# Reshaping a nanobody against a helical patch on an RNA-binding protein

A tryptophan, the only aromatic residue of the site, sits beside leucines and lysines on a helical surface of the target, an RNA-binding protein from Actinomycetes. A nanobody directed at this surface was mutated stepwise, and each design was compared with the parent sequence, meaning the best one so far. All structures and outcomes here were computed, and experiments might show otherwise.

Target sequence: MVSRLVSDRGWNESVTSARVFAQWARLVGEDVAEHAQPVALKDGELTVRASSTAWATQLRLLQGKLLHKIAAGVGNGVVKRMRIQGPTAPSWRKGPRHVPGRGPRDTYG

Starting nanobody: QVQLVESGGGLVQAGGSLRLSCAASGITLSNYVVGWYRQAPGKERELVAGINDDGSYIYYADSVKGRFTISRDNAKNTVYLQMNSLKPEDTAVYYCAAFILDDGFTQYWGQGTQVTVSS

This is the structural model for those sequences.
């Protein structure tokens, strides 16, 4: 309606970023949305965090399909590429003398 | 009805080779992302190789990179996994899976084929 009242570039990116996040499940489908959440959209790169390493690898193989579905919902050029991250480990470290940690156990998480 | 049927598994000595086949019926496999997964006893199923629908992206797990090759034969509606320089840690049941994302996420799985690599 009045979207031309702010900086065109900044306003458009903020509005389209909000649409990607707000409409995530509708854009990618419930199955994907259950296992993947958008984290950030910067310079056309959408960062998505998967709930497990297995899902992260599947989503990387599906990147083309995901980008196509997003473009169909919010327009071409909004999301140009994806970066898929696995789950955040609770704490990993390689610090050798730390006491509480042990090898990774949350990589499948 | 959709079926994925794996074949080519068996017992092989370390350093040997096997070629797995995943033949599909009921779908045109070239329209699907196809992955080879494996599951060893007591471990989670892991993706070892994958190929997207147009072949522009191929994935290999670090543990098999340089040794395994995934490929398609669209005329036979079949995807292959060539496994070279096999190691005992490659012992697992290998599964073929086909994925598509259209109106929703759809996946099909084969029943698996056993690969056993002896020292």
């Amino acid at each position: 309606m009045v979207s031309r009242l702010v900086s065109d570039r900044g306003w458009n990116e903020s509005v389209t970023s909000a649409r990607v996040f707000a409409q995530w499940a509708r854009l990618v489908g419930e199955d994907v949305a259950e296992h993947a959440q958008p984290v950030a959209l910067k310079d056309g790169e959408l960062t998505v965090r998967a709930s497990s390493t297995a899902w992260a690898t599947q989503l990387r193989l599906l990147q083309g399909k995901l980008l196509h579905k997003i473009a169909a919902g919010v327009g071409n050029g909004v999301v140009k590429r994806m970066r898929i991250q696995g789950p955040t480990a609770p704490s990993w470290r390689k610090g050798p003398r730390h006491v509480p940690g042990r090898g990774p156990r949350d990589t499948y998480g | 009805q959709v079926q994925l049927v794996e074949s080519g598994g068996g017992l092989v000595q370390a350093g040997g080779s096997l070629r797995l086949s995943c033949a599909a019926s009921g779908i045109t496999l070239s329209n699907y992302v196809v992955g080879w997964y494996r599951q060893a006893p007591g471990k989670e199923r892991e993706l070892v190789a994958g190929i997207n629908d147009d072949g522009s992206y191929i994935y290999y797990a670090d543990s098999v990179k340089g040794r395994f090759t995934i490929s398609r034969d669209n005329a036979k509606n079949t995807v292959y996994l060539q496994m070279n320089s096999l190691k005992p840690e490659d012992t697992a049941v290998y599964y073929c899976a086909a994925f598509i994302l259209d109106d929703g996420f759809t996946q099909y799985w084969g029943q698996g084929t056993q690969v056993t690599v002896s020292s």

Numbering is sequential along each chain rather than by an antibody scheme. In the starting model, the binder's Val33 (CDR1), Leu47 (framework) and Tyr57 (CDR2) gathered around target Leu61, while its Asp53 formed a salt bridge with target Lys65. CDR3 contributed Phe99, Leu101, Asp102 and Phe105, the last lying against target Trp55.

## 1. Binder positions 50 and 99

With Gly50 to Phe and Phe99 to Arg, predicted affinity was severely compromised. Gly50 in CDR2 had grazed target Leu61, and Phe99 had rested on target Gln58. The mutant could not be placed reliably. Crowding by the new ring or a charge near the target's leucines might have been responsible.

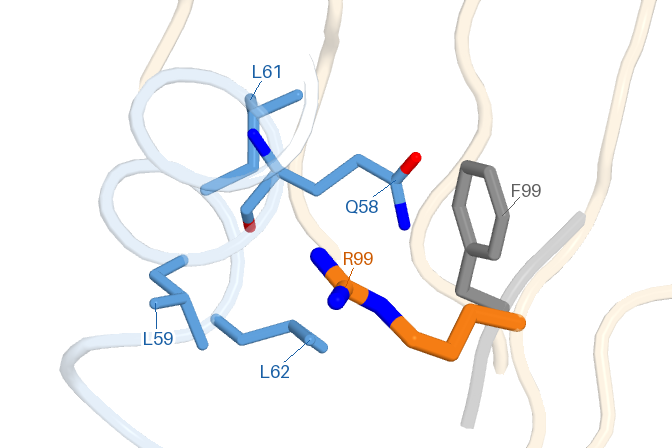
Phe99 to Arg overlaid on the parent pose, with the old side chain gray, the new one orange, and target Gln58, Leu61 and Leu62 blue. These views use one predicted model apiece and draw its polar contacts as dashes; only those that persist from model to model count as bonds in the text.

## 2. Binder positions 52 and 99

Checked in silico, Asn52 to Glu with Phe99 to Tyr looked like a downgrade. Asn52 in CDR2 had only brushed target Leu61, while Phe99 lay on target Gln58. No dependable pose emerged, but an added charge and hydroxyl may both have suited this partly nonpolar surface poorly.

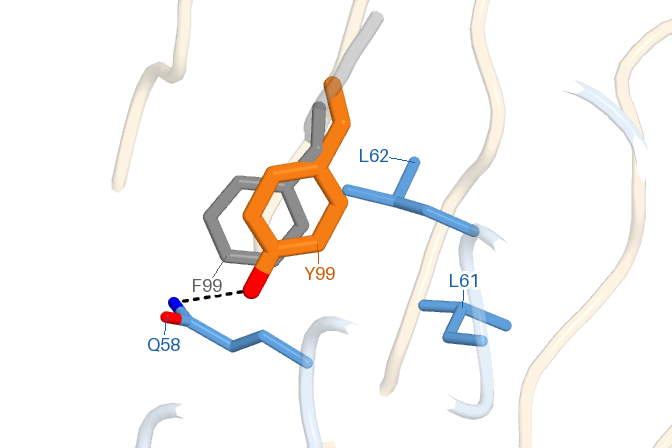
Phe99 to Tyr beside target Gln58, Leu61 and Leu62.

## 3. Binder positions 53 and 101

When Asp53 to Tyr and Leu101 to Gln were tried, modelled binding dropped sharply. The first mutation removed the charge paired with target Lys65. The second put a polar amide where leucine had nestled among target Val32, Lys65, Leu66 and Lys69. Either could have done the damage, and the new contacts were uncertain.

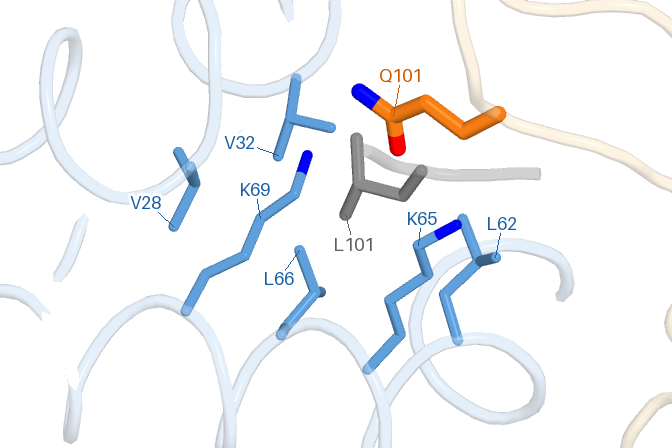
Leu101 to Gln among target Val32, Lys65, Leu66 and Lys69.

## 4. Binder positions 53 and 57

Due to Asp53 to Asn and Tyr57 to Phe, the predicted interaction was badly undermined. Asparagine keeps aspartate's shape but cannot form a salt bridge with target Lys65, while phenylalanine keeps the ring that had covered target Leu61. The lost charge was a plausible cause, though no trustworthy pose was available to confirm it.

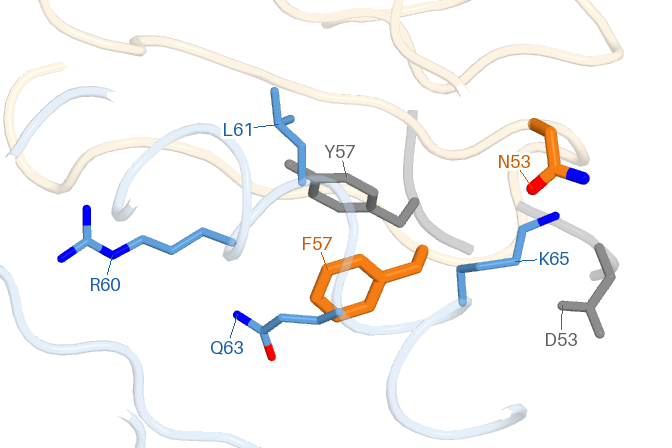
Tyr57 to Phe and Asp53 to Asn near target Arg60, Leu61 and Lys65.

## 5. Binder positions 53 and 59

Carrying Asp53 to Glu and Tyr59 to Arg, the binder was predicted to bind far more weakly than the parent sequence. Glutamate kept the charge facing target Lys65 but extended it by one carbon, and arginine replaced a CDR2 ring that had leaned on target Thr57. With the pose unresolved, neither mutation could be singled out.

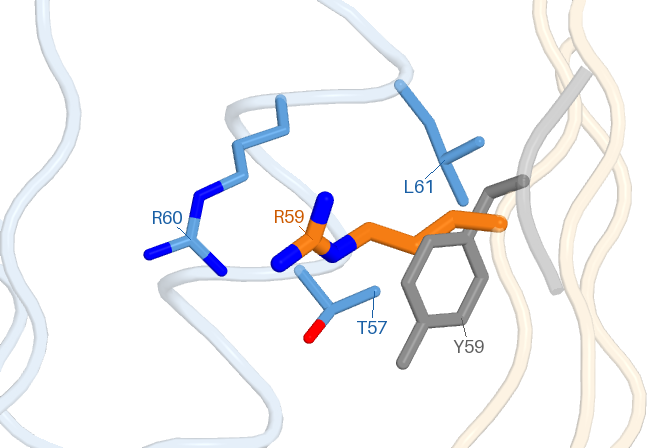
Tyr59 to Arg near target Thr57, Arg60 and Leu61.

## 6. Binder positions 101 and 105

For Leu101 to Met with Phe105 to Met, computed affinity was heavily compromised. Leu101 had sat against target Val32 and Leu66, and Phe105 against target Asp31, Trp55 and Leu62. The mutant found no convincing placement. Methionine is nonpolar but flexible, so shape may have mattered at one or both positions.

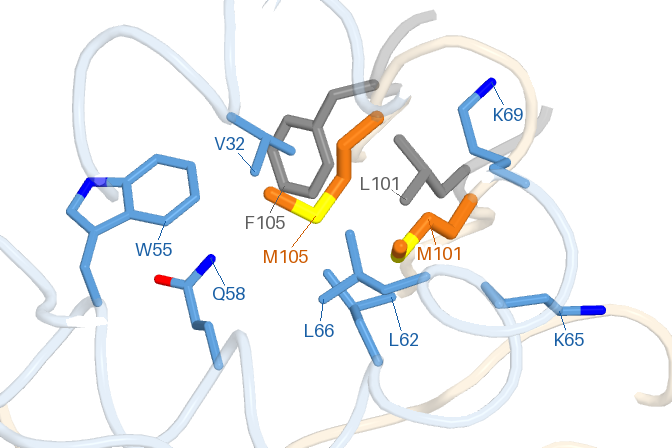
Leu101 to Met and Phe105 to Met overlaid on the parent pose, with target Val32, Trp55, Leu62 and Leu66.

## 7. Binder positions 52 and 53

In silico, Asn52 to Arg with Asp53 to Asn looked like a step down. The pair placed a long cation near target Leu61 and removed the partner of target Lys65. The pose was uncertain, but a more positive loop would plausibly be unwelcome beside that lysine.

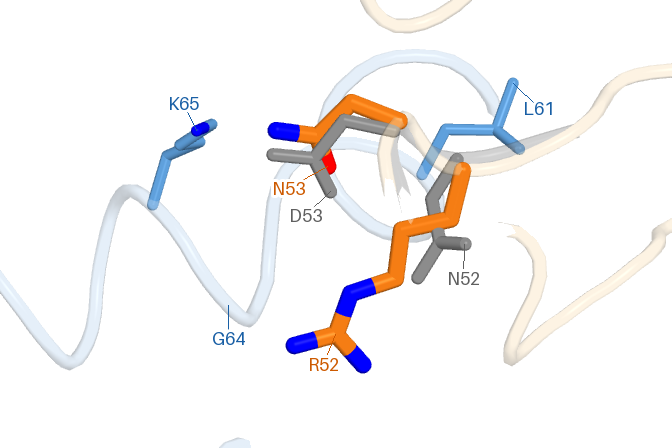
Asn52 to Arg and Asp53 to Asn overlaid on the parent pose, with target Leu61, Gly64 and Lys65.

## 8. Binder positions 33 and 52

Val33 to Thr and Asn52 to Arg were tried, and binding fell steeply, per the model. Val33 had touched target Leu61 and Leu62, with Asn52 at the fringe of that patch. Threonine trades one of valine's methyl groups for a hydroxyl, which is costly to bury. That may have contributed, although the new contacts could not be established.

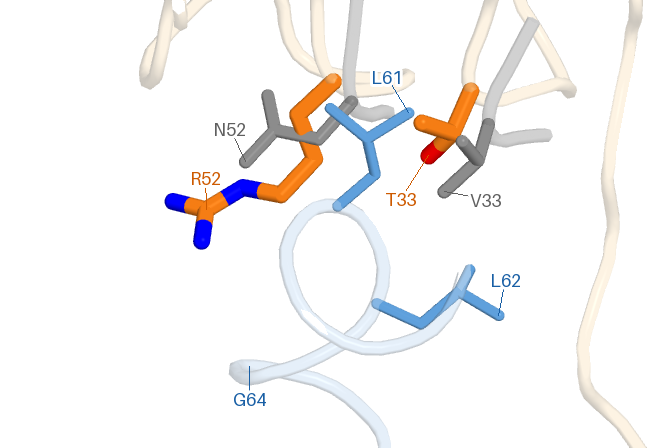
Val33 to Thr and Asn52 to Arg near target Leu61, Leu62 and Gly64.

## 9. Binder position 103

After Asp103 to Glu, the predicted interaction was essentially undisturbed. Neither acid made a lasting target contact from this CDR3 position, which probably explained the tolerance. The starting nanobody remained the parent sequence.

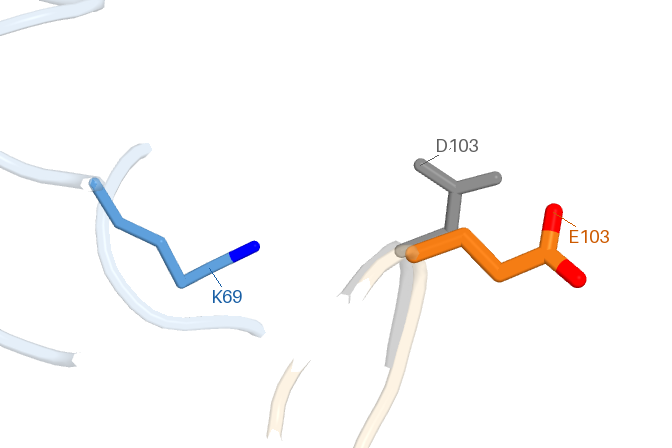
Asp103 to Glu with target Lys69.

## 10. Binder position 101

Carrying Leu101 to Ile, the binder formed a stronger predicted interaction than the parent sequence did. Isoleucine kept contact with target Val32, Leu66 and Lys69, and exchanged target Lys65 for Leu62. The pose shifted, and the binder's Phe99 also reached target Leu62. Branching closer to the backbone may have let CDR3 settle more fully on the nonpolar patch. This design became the parent sequence.

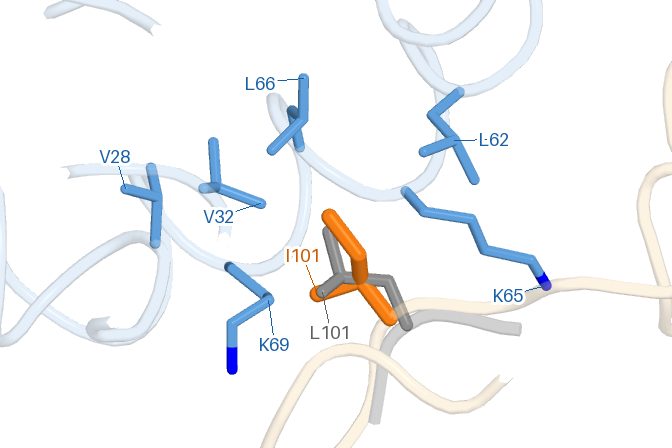
Leu101 to Ile among target Val32, Leu62, Lys65, Leu66 and Lys69.

## 11. Binder positions 101 and 107

With Ile101 to Leu and Gln107 to Met, predicted affinity improved. The restored leucine regained target Lys65 while keeping target Val32, Leu62, Leu66 and Lys69. Met107 in CDR3 only skimmed target Gln58, as glutamine had.

This design differed from the start by Met107 alone, which pointed to a benefit from methionine, although its slight contact did not explain why. The new parent sequence carried Leu101 and Met107.

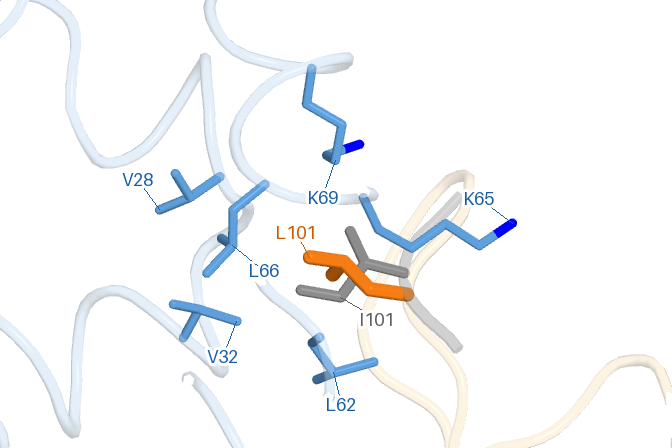
Ile101 to Leu among target Val32, Leu62, Lys65, Leu66 and Lys69.

## 12. Binder positions 53 and 100

Checked computationally, Asp53 to Leu with Ile100 to Val looked like a downgrade. Leu53 merely grazed target Lys65, and Val100 in CDR3 stayed marginal, near target Leu62 and Lys65. That lysine lost its contact with the binder's Leu101 and formed a salt bridge with the binder's Asp102. The substitute bridge may have partly offset the loss of the original.

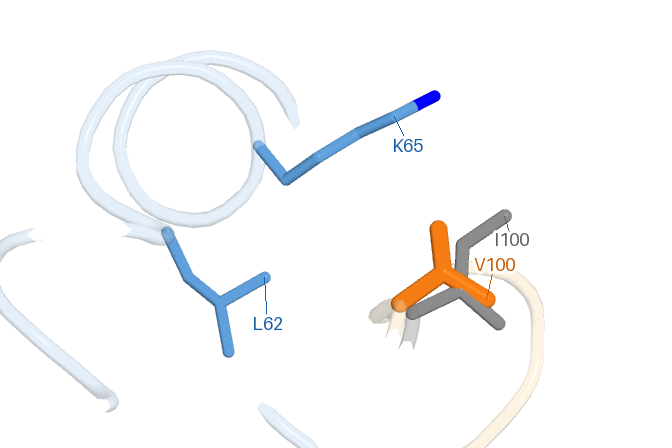
Ile100 to Val near target Leu62 and Lys65.

## 13. Binder position 52

Asn52 to Glu was tried alone, and modelled binding plunged. Asparagine had hardly touched target Leu61, and the mutant had no reliable pose, so contacts did not explain the size of the loss. Perhaps Asn52 supported the shape of CDR2, or a longer, charged side chain did not fit there. Either would agree with designs 2, 7 and 8.

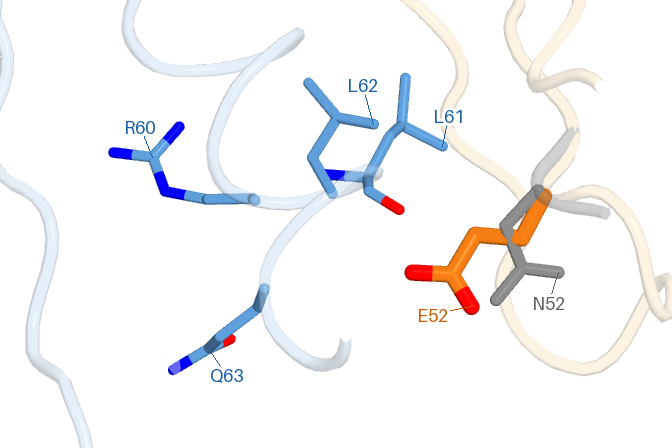
Asn52 to Glu overlaid on the parent pose, with target Arg60, Leu61, Leu62 and Gln63.

## 14. Binder positions 51 and 101

Due to Ile51 to Val and Leu101 to Gln, the computed interaction was greatly undermined. Ile51 in CDR2 had made only glancing contact with target Leu61, whereas Leu101 had lain among target Val32, Leu62 and Leu66. The mutant's placement was uncertain. Glutamine had also featured in design 3, making polarity at position 101 the likelier cause.

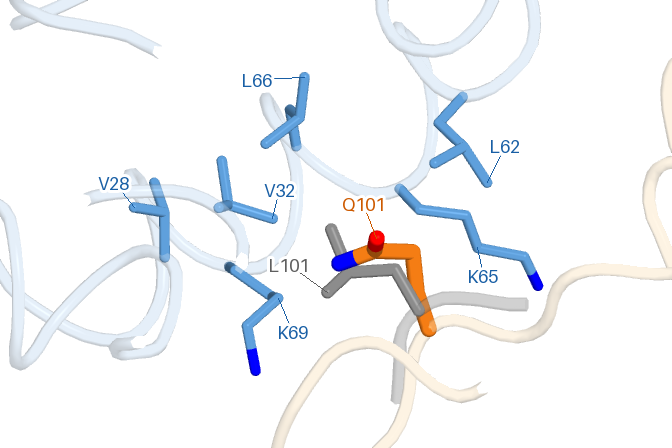
Leu101 to Gln overlaid on the parent pose, with target Val28, Val32, Leu62 and Leu66.

## 15. Binder positions 53 and 59

Carrying Asp53 to Asn and Tyr59 to Phe, the binder had a far weaker predicted interaction than the parent sequence. Phe59 still rested on target Thr57, but Asn53 lost the bridge to target Lys65 and found no stable replacement. This suggested that the missing charge mattered more than the missing hydroxyl.

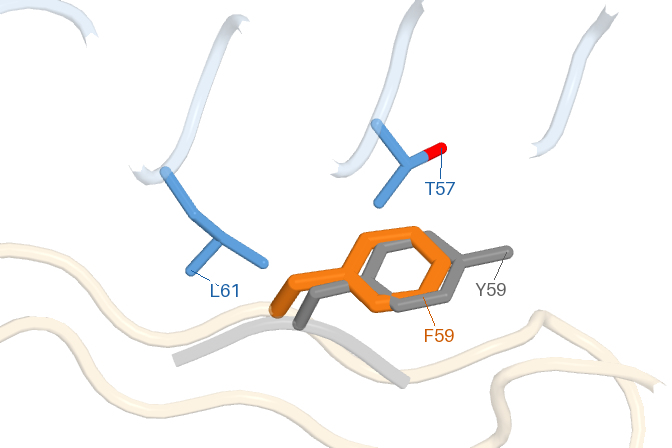
Tyr59 to Phe beside target Thr57 and Leu61.

## 16. Binder positions 51 and 99

For Ile51 to Phe with Phe99 to Leu, expected affinity was severely compromised. Phe99 had spanned target Gln58 and Leu62, while Ile51 scarcely reached target Leu61. No clear pose remained. Leucine may have covered less surface than the ring, or the bulkier Phe51 may have distorted CDR2.

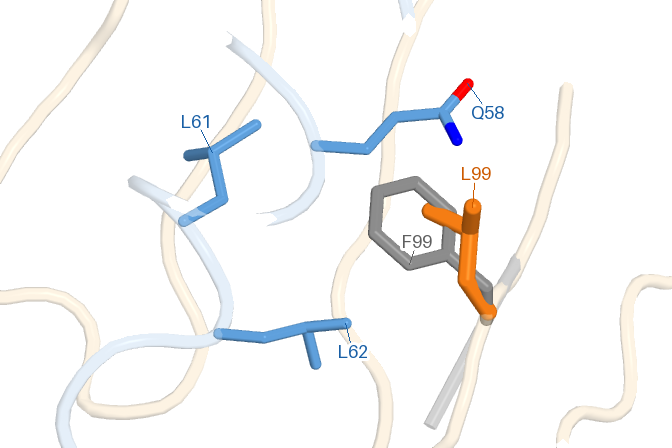
Phe99 to Leu overlaid on the parent pose, with target Gln58, Leu61 and Leu62.

## 17. Binder positions 59 and 103

In silico, Tyr59 to Phe with Asp103 to Tyr looked like a wash. Phe59 kept the contact with target Thr57, and position 103 only brushed target Lys69 before and after. This apparent tolerance of Phe59 strengthened the case against Asn53 in design 15. Neither mutation was retained.

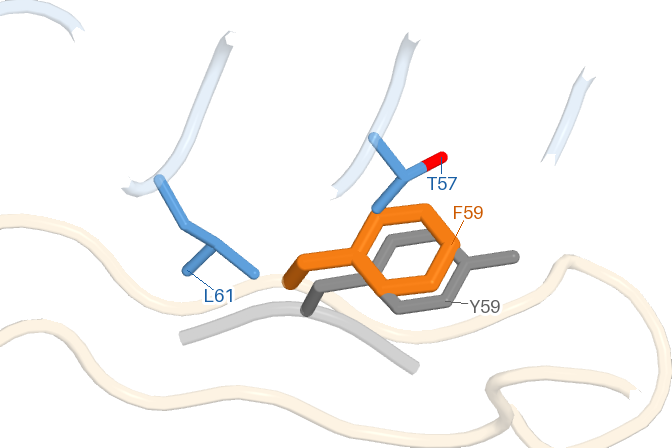
Tyr59 to Phe with target Thr57 and Leu61.

## 18. Binder positions 57 and 59

When Tyr57 to Leu and Tyr59 to Lys were tried, binding rose, per the model. Tyr57 had lain on target Arg60 and Leu61, and the smaller leucine kept only the latter. Lys59 retained target Thr57 and added target Arg60 and Leu61.

Lysine and arginine share a positive charge, so any gain there probably came from packing by lysine's hydrocarbon stem, perhaps in room freed at position 57. Neither mutation was tested alone, and both were carried forward.

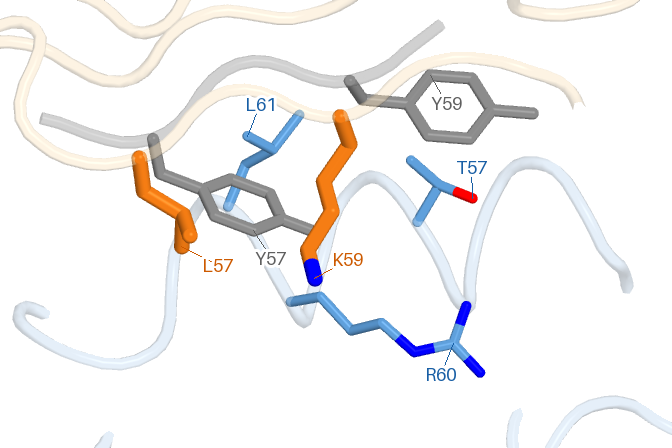
Tyr59 to Lys and Tyr57 to Leu against target Thr57, Arg60 and Leu61.

## The resulting nanobody

Design 18 was the best overall, with far better predicted binding than the start. It carried Tyr57 to Leu, Tyr59 to Lys and Gln107 to Met. Its confidently modelled interface also included a hydrogen bond from the binder's framework Tyr37 to target Gln58.

Final sequence: QVQLVESGGGLVQAGGSLRLSCAASGITLSNYVVGWYRQAPGKERELVAGINDDGSLIKYADSVKGRFTISRDNAKNTVYLQMNSLKPEDTAVYYCAAFILDDGFTMYWGQGTQVTVSS

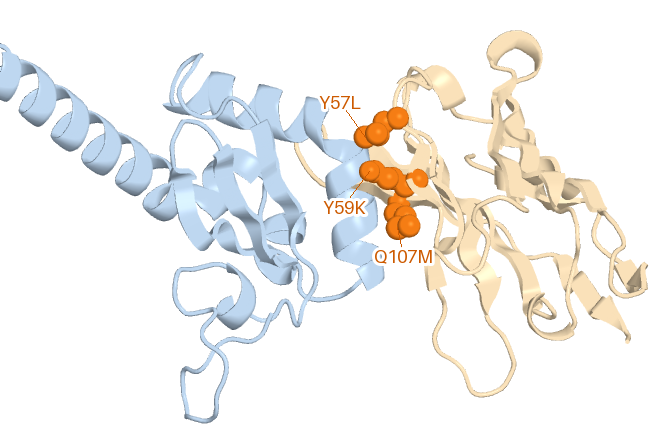
The whole final complex, with the target pale blue, the binder pale orange and the side chains that differ from the start as orange spheres.

## What this target wants from a binder

The predictions favored well-fitted nonpolar side chains over the target's leucines. Binder position 101 suited leucine or isoleucine, facing target Val32, Leu62 and Leu66. The binder's Val33, Phe99 and Phe105 converged on target Leu62 and seemed worth keeping, though each was changed only alongside another residue. Around target Thr57, Arg60 and Leu61, the binder's Leu57 and Lys59 together were preferred to two tyrosines. Its Met107 appeared helpful for unclear reasons, and its position 103 tolerated change.

On the polar side, the favored designs kept binder Asp53 paired with target Lys65, and the backbone of binder Asp102 hydrogen-bonded to target Lys69. Every design that replaced Asp53 fared worse, even with glutamate, although each carried a second mutation. The predictions also argued against a long, charged side chain at binder position 52, glutamine at 101 and, more tentatively, added polarity at 33 or 99.